Mutations in a nanobody designed against a Halorubrum DUF7344 protein

The binder covered a mostly helical surface of a DUF7344 domain-containing protein from Halorubrum. This surface brought together arginines and histidines, a stretch bearing acidic side chains, and a helix near the C terminus rich in small and nonpolar residues. All structures and outcomes described here were computed, and none was tested by experiment.

Target sequence: MTDTDTSLATLFDVLSHARRRSIILAVACAPAGVQLRTVAEFQYAIEHDVTPTAAATRSVTILQTNLKRSHLEPLEAAGCITRSGDRLHAGPTHGWALALIAVGALVGA

Starting nanobody sequence: QVQLVESGGGLVQAEGSLRLSCLVSGDTISGNIAGWYRQAPGKQREFVARIYDYPDIYYADSVRGRFTISKDNSKKTLYLQMGSLQPEDTAVYYCRLLSLFTYWGQGTQVTVSS

Modelled complex:
């Protein structure tokens, strides 16, 4: 029994959130896994148009909590990521999720 | 393609109010991060306000309490209600959408006369 039979429609729904797409991309760039805190720092920088080193510690912590509470479980349920503590890794459907993001980028360009 | 079109700018007296709108086409505001920036002559573009789903809202300190960001996901429209306007709020205001890429509108001029 496996949880890897995620429909394309489910992937589209899960990927309708900018922060979830950012998590998928961050995992793609870190084959050994990426800490959730690091993802939050990167996401904060993108959202505020600043460098990661300019991010206020408190504001990054708030964003990290949002990622954890609102976005990790849907991504895990869809098979896009797995967790080892707060370190995130590619899950069984990560490749499909990444491909859908890439196709959207080509069409939107 | 994604397009952002701002409207609602203009000339207003100090202490007056304006409401800016930004219509998003080719993408949605729901699930994405939307915000307002401004650029005054001779200055770098600066953050004004940002909104996300389950209203994750942030404001720059200089506008907190005077400006209100909001959105209507069904109308694909982002708003900025600007109150208690001062001459230092004079700038070109830009709508920003962070979805797959960062998208910017062309801007709308706000001029606050004393």

Residues were numbered sequentially along each chain, without an antibody numbering scheme. In the starting model, the binder's CDR1 loop met target Ala18, Arg21 and Glu47, while CDR2 lay against target Arg19, Glu47, His48 and His71. CDR3 reached from target Ile46 and Glu47 to Gly104 and Ala105. Each round made one mutation in the best design so far, called the reference, and was judged against it.

Round 1 put arginine in place of Tyr52 in CDR2, with a large predicted loss. The tyrosine had rested against target Arg19 and His71, whereas the variant could not be placed reliably on the target. A new positive charge beside target Arg19, already close to binder Arg50, was probably unfavorable.

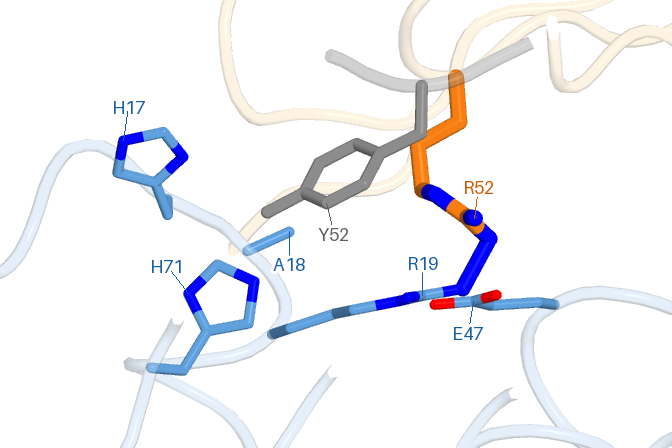
Arginine in place of Tyr52, with the old side chain gray, the new one orange, and target residues including Arg19 and His71 blue. Here and below, any dashes link polar atoms that lie close in one sampled model; the text counts only contacts that most of the models share.

In round 2, histidine in place of Ile33 in CDR1 brought a large predicted loss. Isoleucine had lain against target Glu47, and with histidine no dependable complex emerged. The wider, more polar ring may have fitted this space poorly.

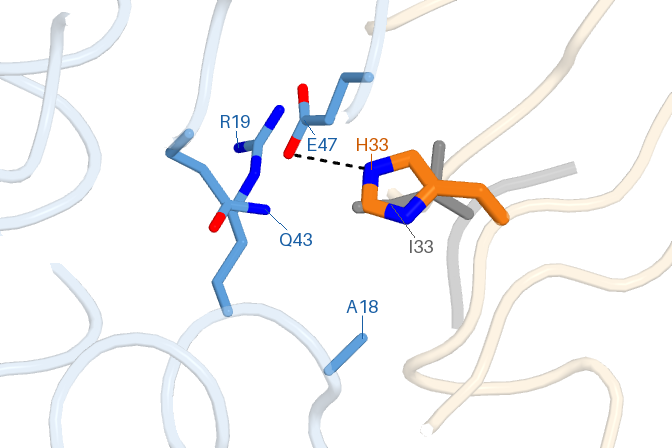
Histidine in place of Ile33, near target Ala18, Arg19, Gln43 and Glu47.

Valine in place of Ile33, in round 3, left the prediction about level. Valine is branched like isoleucine but one carbon smaller, and it preserved the contact with target Glu47, suggesting that the extra carbon contributed little. The reference kept isoleucine.

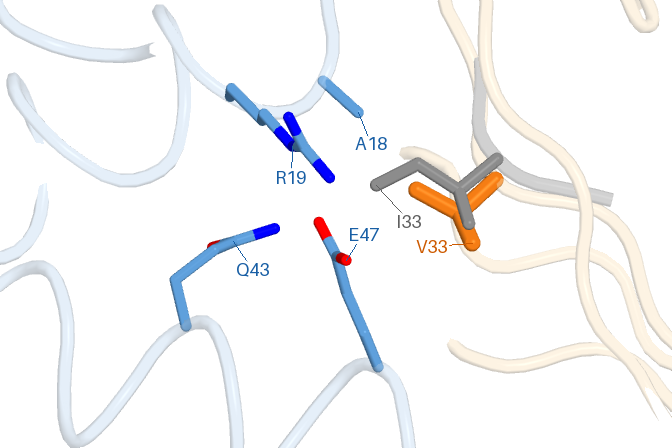
Valine in place of Ile33, near target Gln43 and Glu47.

Round 4 tried isoleucine in place of Arg96 in CDR3 and gave a predicted loss. Arginine had hydrogen bonded to the backbone of target Ile46 and Glu47. A short hydrocarbon side chain cannot make those bonds, which may explain why the variant's position on the target was uncertain.

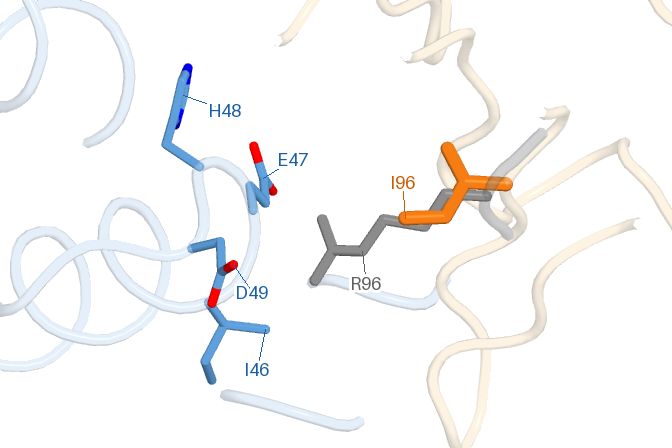
Isoleucine in place of Arg96, beside target Ile46 to Asp49.

Tyrosine in place of Ser99 in CDR3 produced a predicted loss in round 5. Serine had only grazed target Arg21, and the variant had no trustworthy binding arrangement. The ring may have crowded the loop, although so faint a contact did not establish a cause.

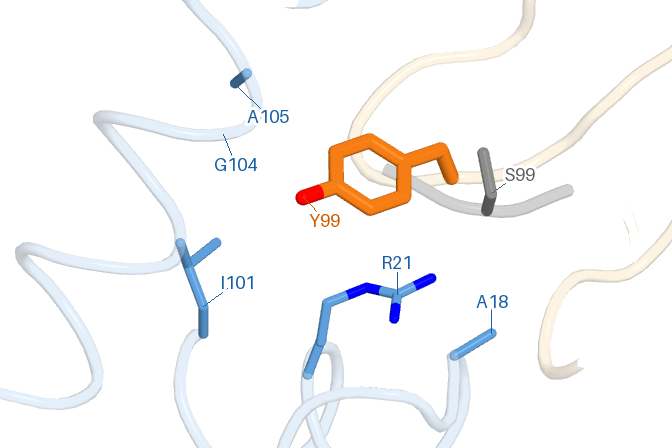
Tyrosine in place of Ser99, near target Ala18, Arg21 and Ile101.

Round 6 put tyrosine in place of Leu100 in CDR3, for a large predicted gain. Leucine had covered target Gly104 and Ala105, and tyrosine kept both contacts while reaching target Arg21 and Ile101. Glycine and alanine leave a shallow patch on a helix, which plausibly suited a broad ring. Elsewhere, binder Val2 gained packing and a backbone hydrogen bond with target Gly108, and binder Tyr52 gained a hydrogen bond to target His17. This variant became the reference.

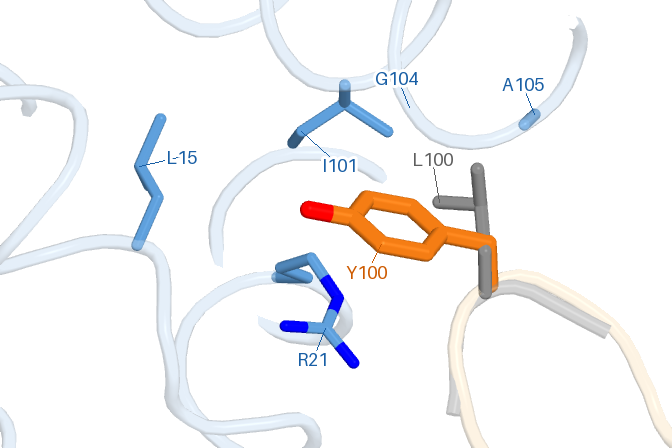
Tyrosine in place of Leu100, with target Arg21, Ile101, Gly104 and Ala105.

In round 7, tryptophan in place of Tyr52 caused a large predicted loss. Tryptophan still leaned on target Arg19 but lacked the tyrosine's hydrogen bonds to target His17 and His71. Binder Arg50 was no longer close to target Arg19 and exchanged its salt bridge with Glu47 for hydrogen bonds to that residue's backbone and to His48. Binder Phe47 also lost contact with target His48. The larger ring apparently disturbed its neighbors as well.

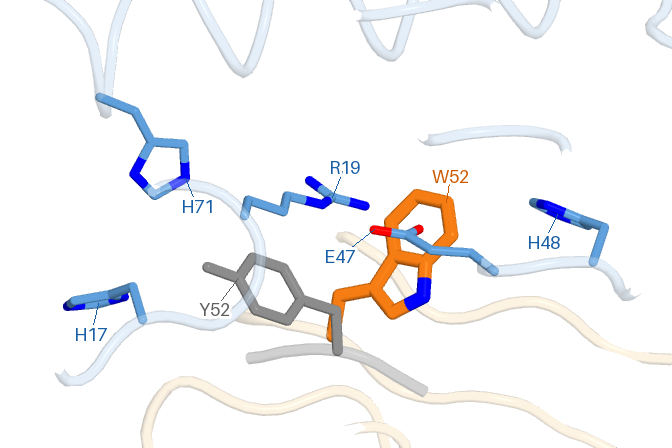
Tryptophan in place of Tyr52, with target His17, Arg19 and His71.

Tyrosine in place of Ile33 led to a large predicted loss in round 8. Where isoleucine had fitted against target Glu47, tyrosine left the complex poorly defined. As with histidine, a ring seemed too bulky here.

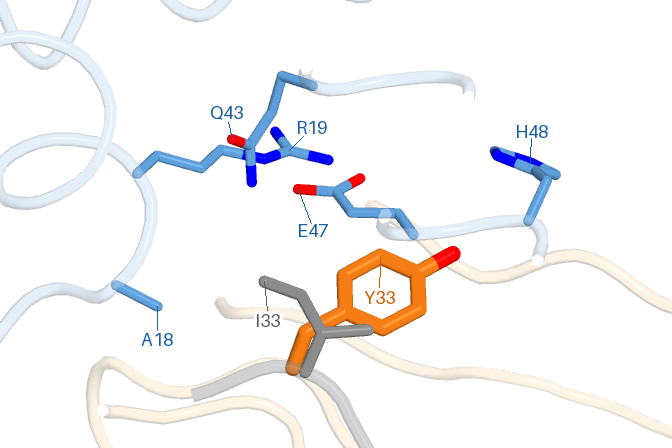
Tyrosine in place of Ile33, near target Arg19, Glu47 and His48.

Round 9 introduced aspartate in place of Tyr100, and a large predicted loss followed. The ring had spanned target Arg21, Ile101, Gly104 and Ala105, but the variant found no reliable placement. Despite the nearby arginine, a short charged group was probably ill suited to this mostly nonpolar patch.

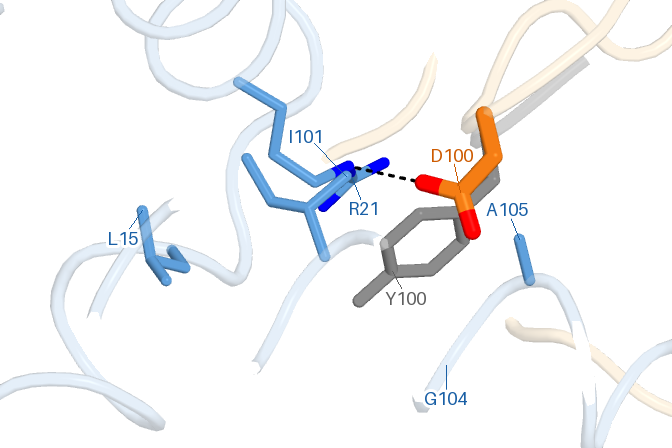
Aspartate in place of Tyr100, with target Arg21, Ile101, Gly104 and Ala105.

Serine in place of Tyr58 in CDR2 made little predicted difference in round 10. Packing against target His48 dwindled to a glancing touch, and binder Tyr52 lost its hydrogen bond to target His17, so neither interaction appeared essential. The reference retained Tyr58.

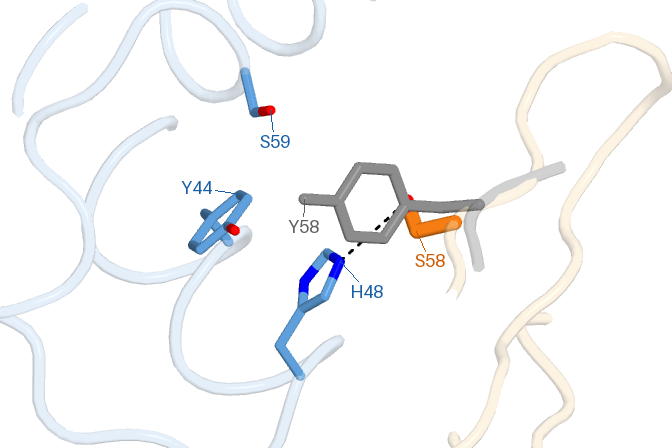
Serine in place of Tyr58, near target Tyr44, His48 and Ser59.

In round 11, glutamate in place of Ile33 resulted in a large predicted loss. Isoleucine's contact with target Glu47 gave way to a complex that could not be modelled with confidence. Repulsion between the two acidic side chains was a likely contributor.

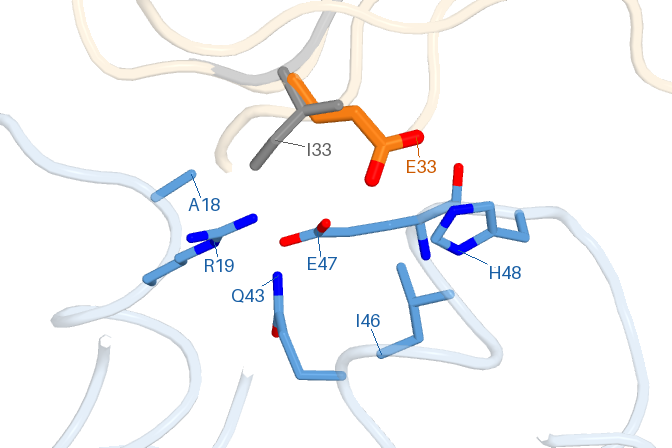
Glutamate in place of Ile33, laid onto the earlier design's pose near target Arg19, Gln43 and Glu47.

Round 12 tested serine in place of Tyr100 and returned a large predicted loss. Of the tyrosine's partners on the target, serine reached only Ala105, and binder Tyr52 lost its hydrogen bonds to target His17 and His71. Because serine is neutral, this suggested that lost coverage was costly even without aspartate's charge.

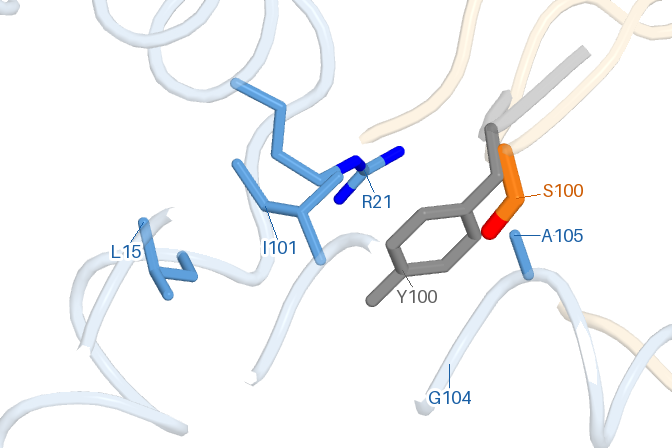
Serine in place of Tyr100, with target Arg21, Ile101 and Ala105.

Proline in place of Ile33, in round 13, gave a large predicted loss. Proline still touched target Glu47, and binder Arg50 added packing with that residue and a hydrogen bond to target His48. However, binder Val2 lost both its packing and its backbone bond with target Gly108. The local contact did not explain the result, though proline's constrained backbone may have altered CDR1 and the seating of the binder.

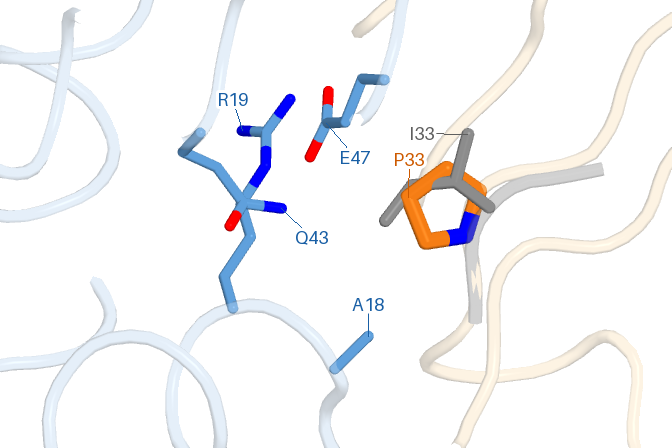
Proline in place of Ile33, near target Ala18, Gln43 and Glu47.

Round 14 put leucine in place of Phe101 in CDR3 and yielded a predicted gain. Both side chains sat against target Ala105, and binder Tyr52 gave up its hydrogen bond to target His17, so the contacts offered no clear reason. The smaller, more flexible leucine may have fitted the helix more easily. This variant, which also carried Tyr100, became the reference.

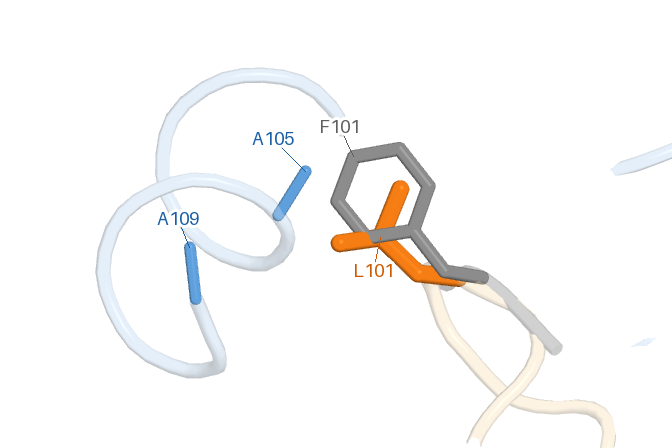
Leucine in place of Phe101, beside target Ala105 and Ala109.

With glutamine in place of Tyr52, round 15 showed a predicted loss. Glutamine stayed against target Arg19 and added a hydrogen bond to it, but the bond to target His71 disappeared, as did a salt bridge between binder Arg45 and target Asp49. Together with the arginine and tryptophan variants, this suggested that tyrosine's value lay in engaging Arg19 and His71 at once.

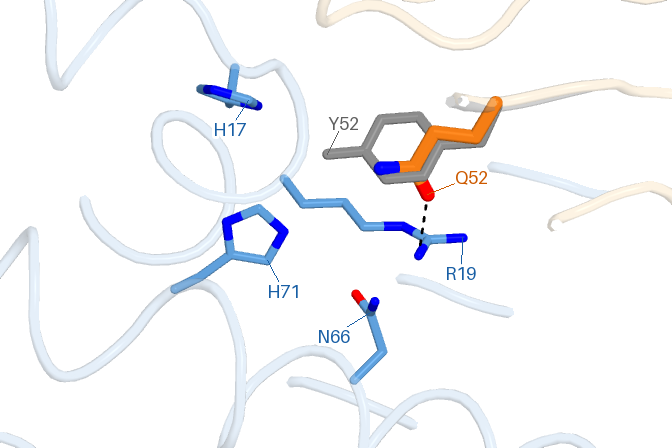
Glutamine in place of Tyr52, with target Arg19, Asn66 and His71.

In round 16, aspartate in place of Ser30 in CDR1 brought no clear predicted gain or loss. Each residue merely brushed target Ser16, consistent with a tolerant position at the rim. The mutation was not carried forward.

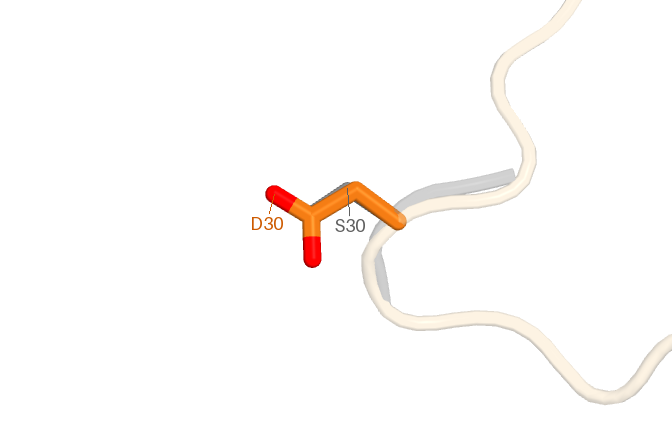
Aspartate in place of Ser30, with no target residue close enough to be drawn.

Leucine in place of Ile29 in CDR1 left the prediction essentially unchanged in round 17. Neither side chain made a persistent contact with the target, which probably explained the indifference. The reference kept Ile29.

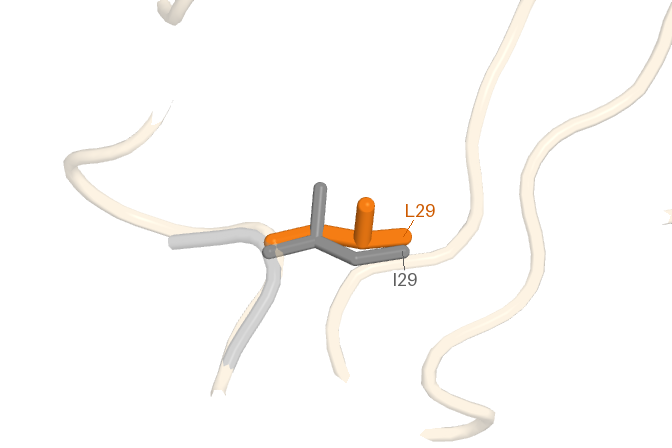
Leucine in place of Ile29, with no target residue near enough to be shown.

The best design overall was that of round 14, with tyrosine in place of Leu100 and leucine in place of Phe101. It represented a large predicted gain over the start, and its interface was modelled with confidence.

Final nanobody sequence: QVQLVESGGGLVQAEGSLRLSCLVSGDTISGNIAGWYRQAPGKQREFVARIYDYPDIYYADSVRGRFTISKDNSKKTLYLQMGSLQPEDTAVYYCRLLSYLTYWGQGTQVTVSS

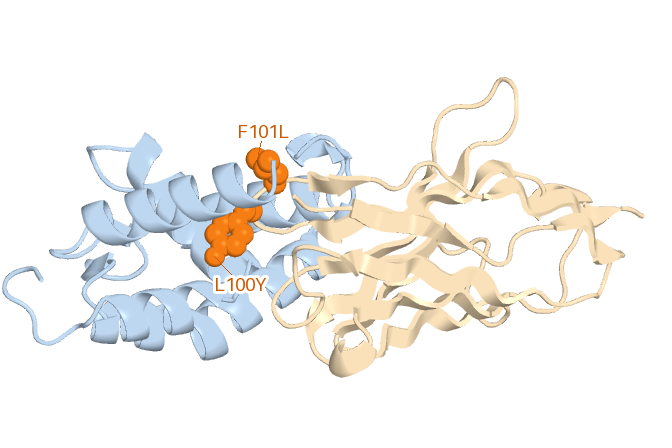
The whole final complex, with the target pale blue, the binder pale orange, and the changed side chains Tyr100 and Leu101 as orange spheres.

Against this target, the predictions favored a broad ring at binder position 100, where tyrosine covered target Ile101, Gly104 and Ala105 and reached Arg21. Next to it, at binder position 101, they preferred leucine to phenylalanine. They also favored a compact, branched hydrocarbon (isoleucine or valine) at position 33 against target Glu47, tyrosine at 52 to engage target Arg19 and His71, and the hydrogen bonding arginine over isoleucine at 96. Binder Arg50 and Asp56 formed modelled salt bridges with target Glu47 and Arg19, respectively, but were never varied, while positions 29, 30 and 58 each tolerated the one mutation tried. The predictions argued against short polar or acidic residues at 100, against aromatic rings, glutamate or proline at 33, against arginine, tryptophan or glutamine at 52, and against tyrosine at 99.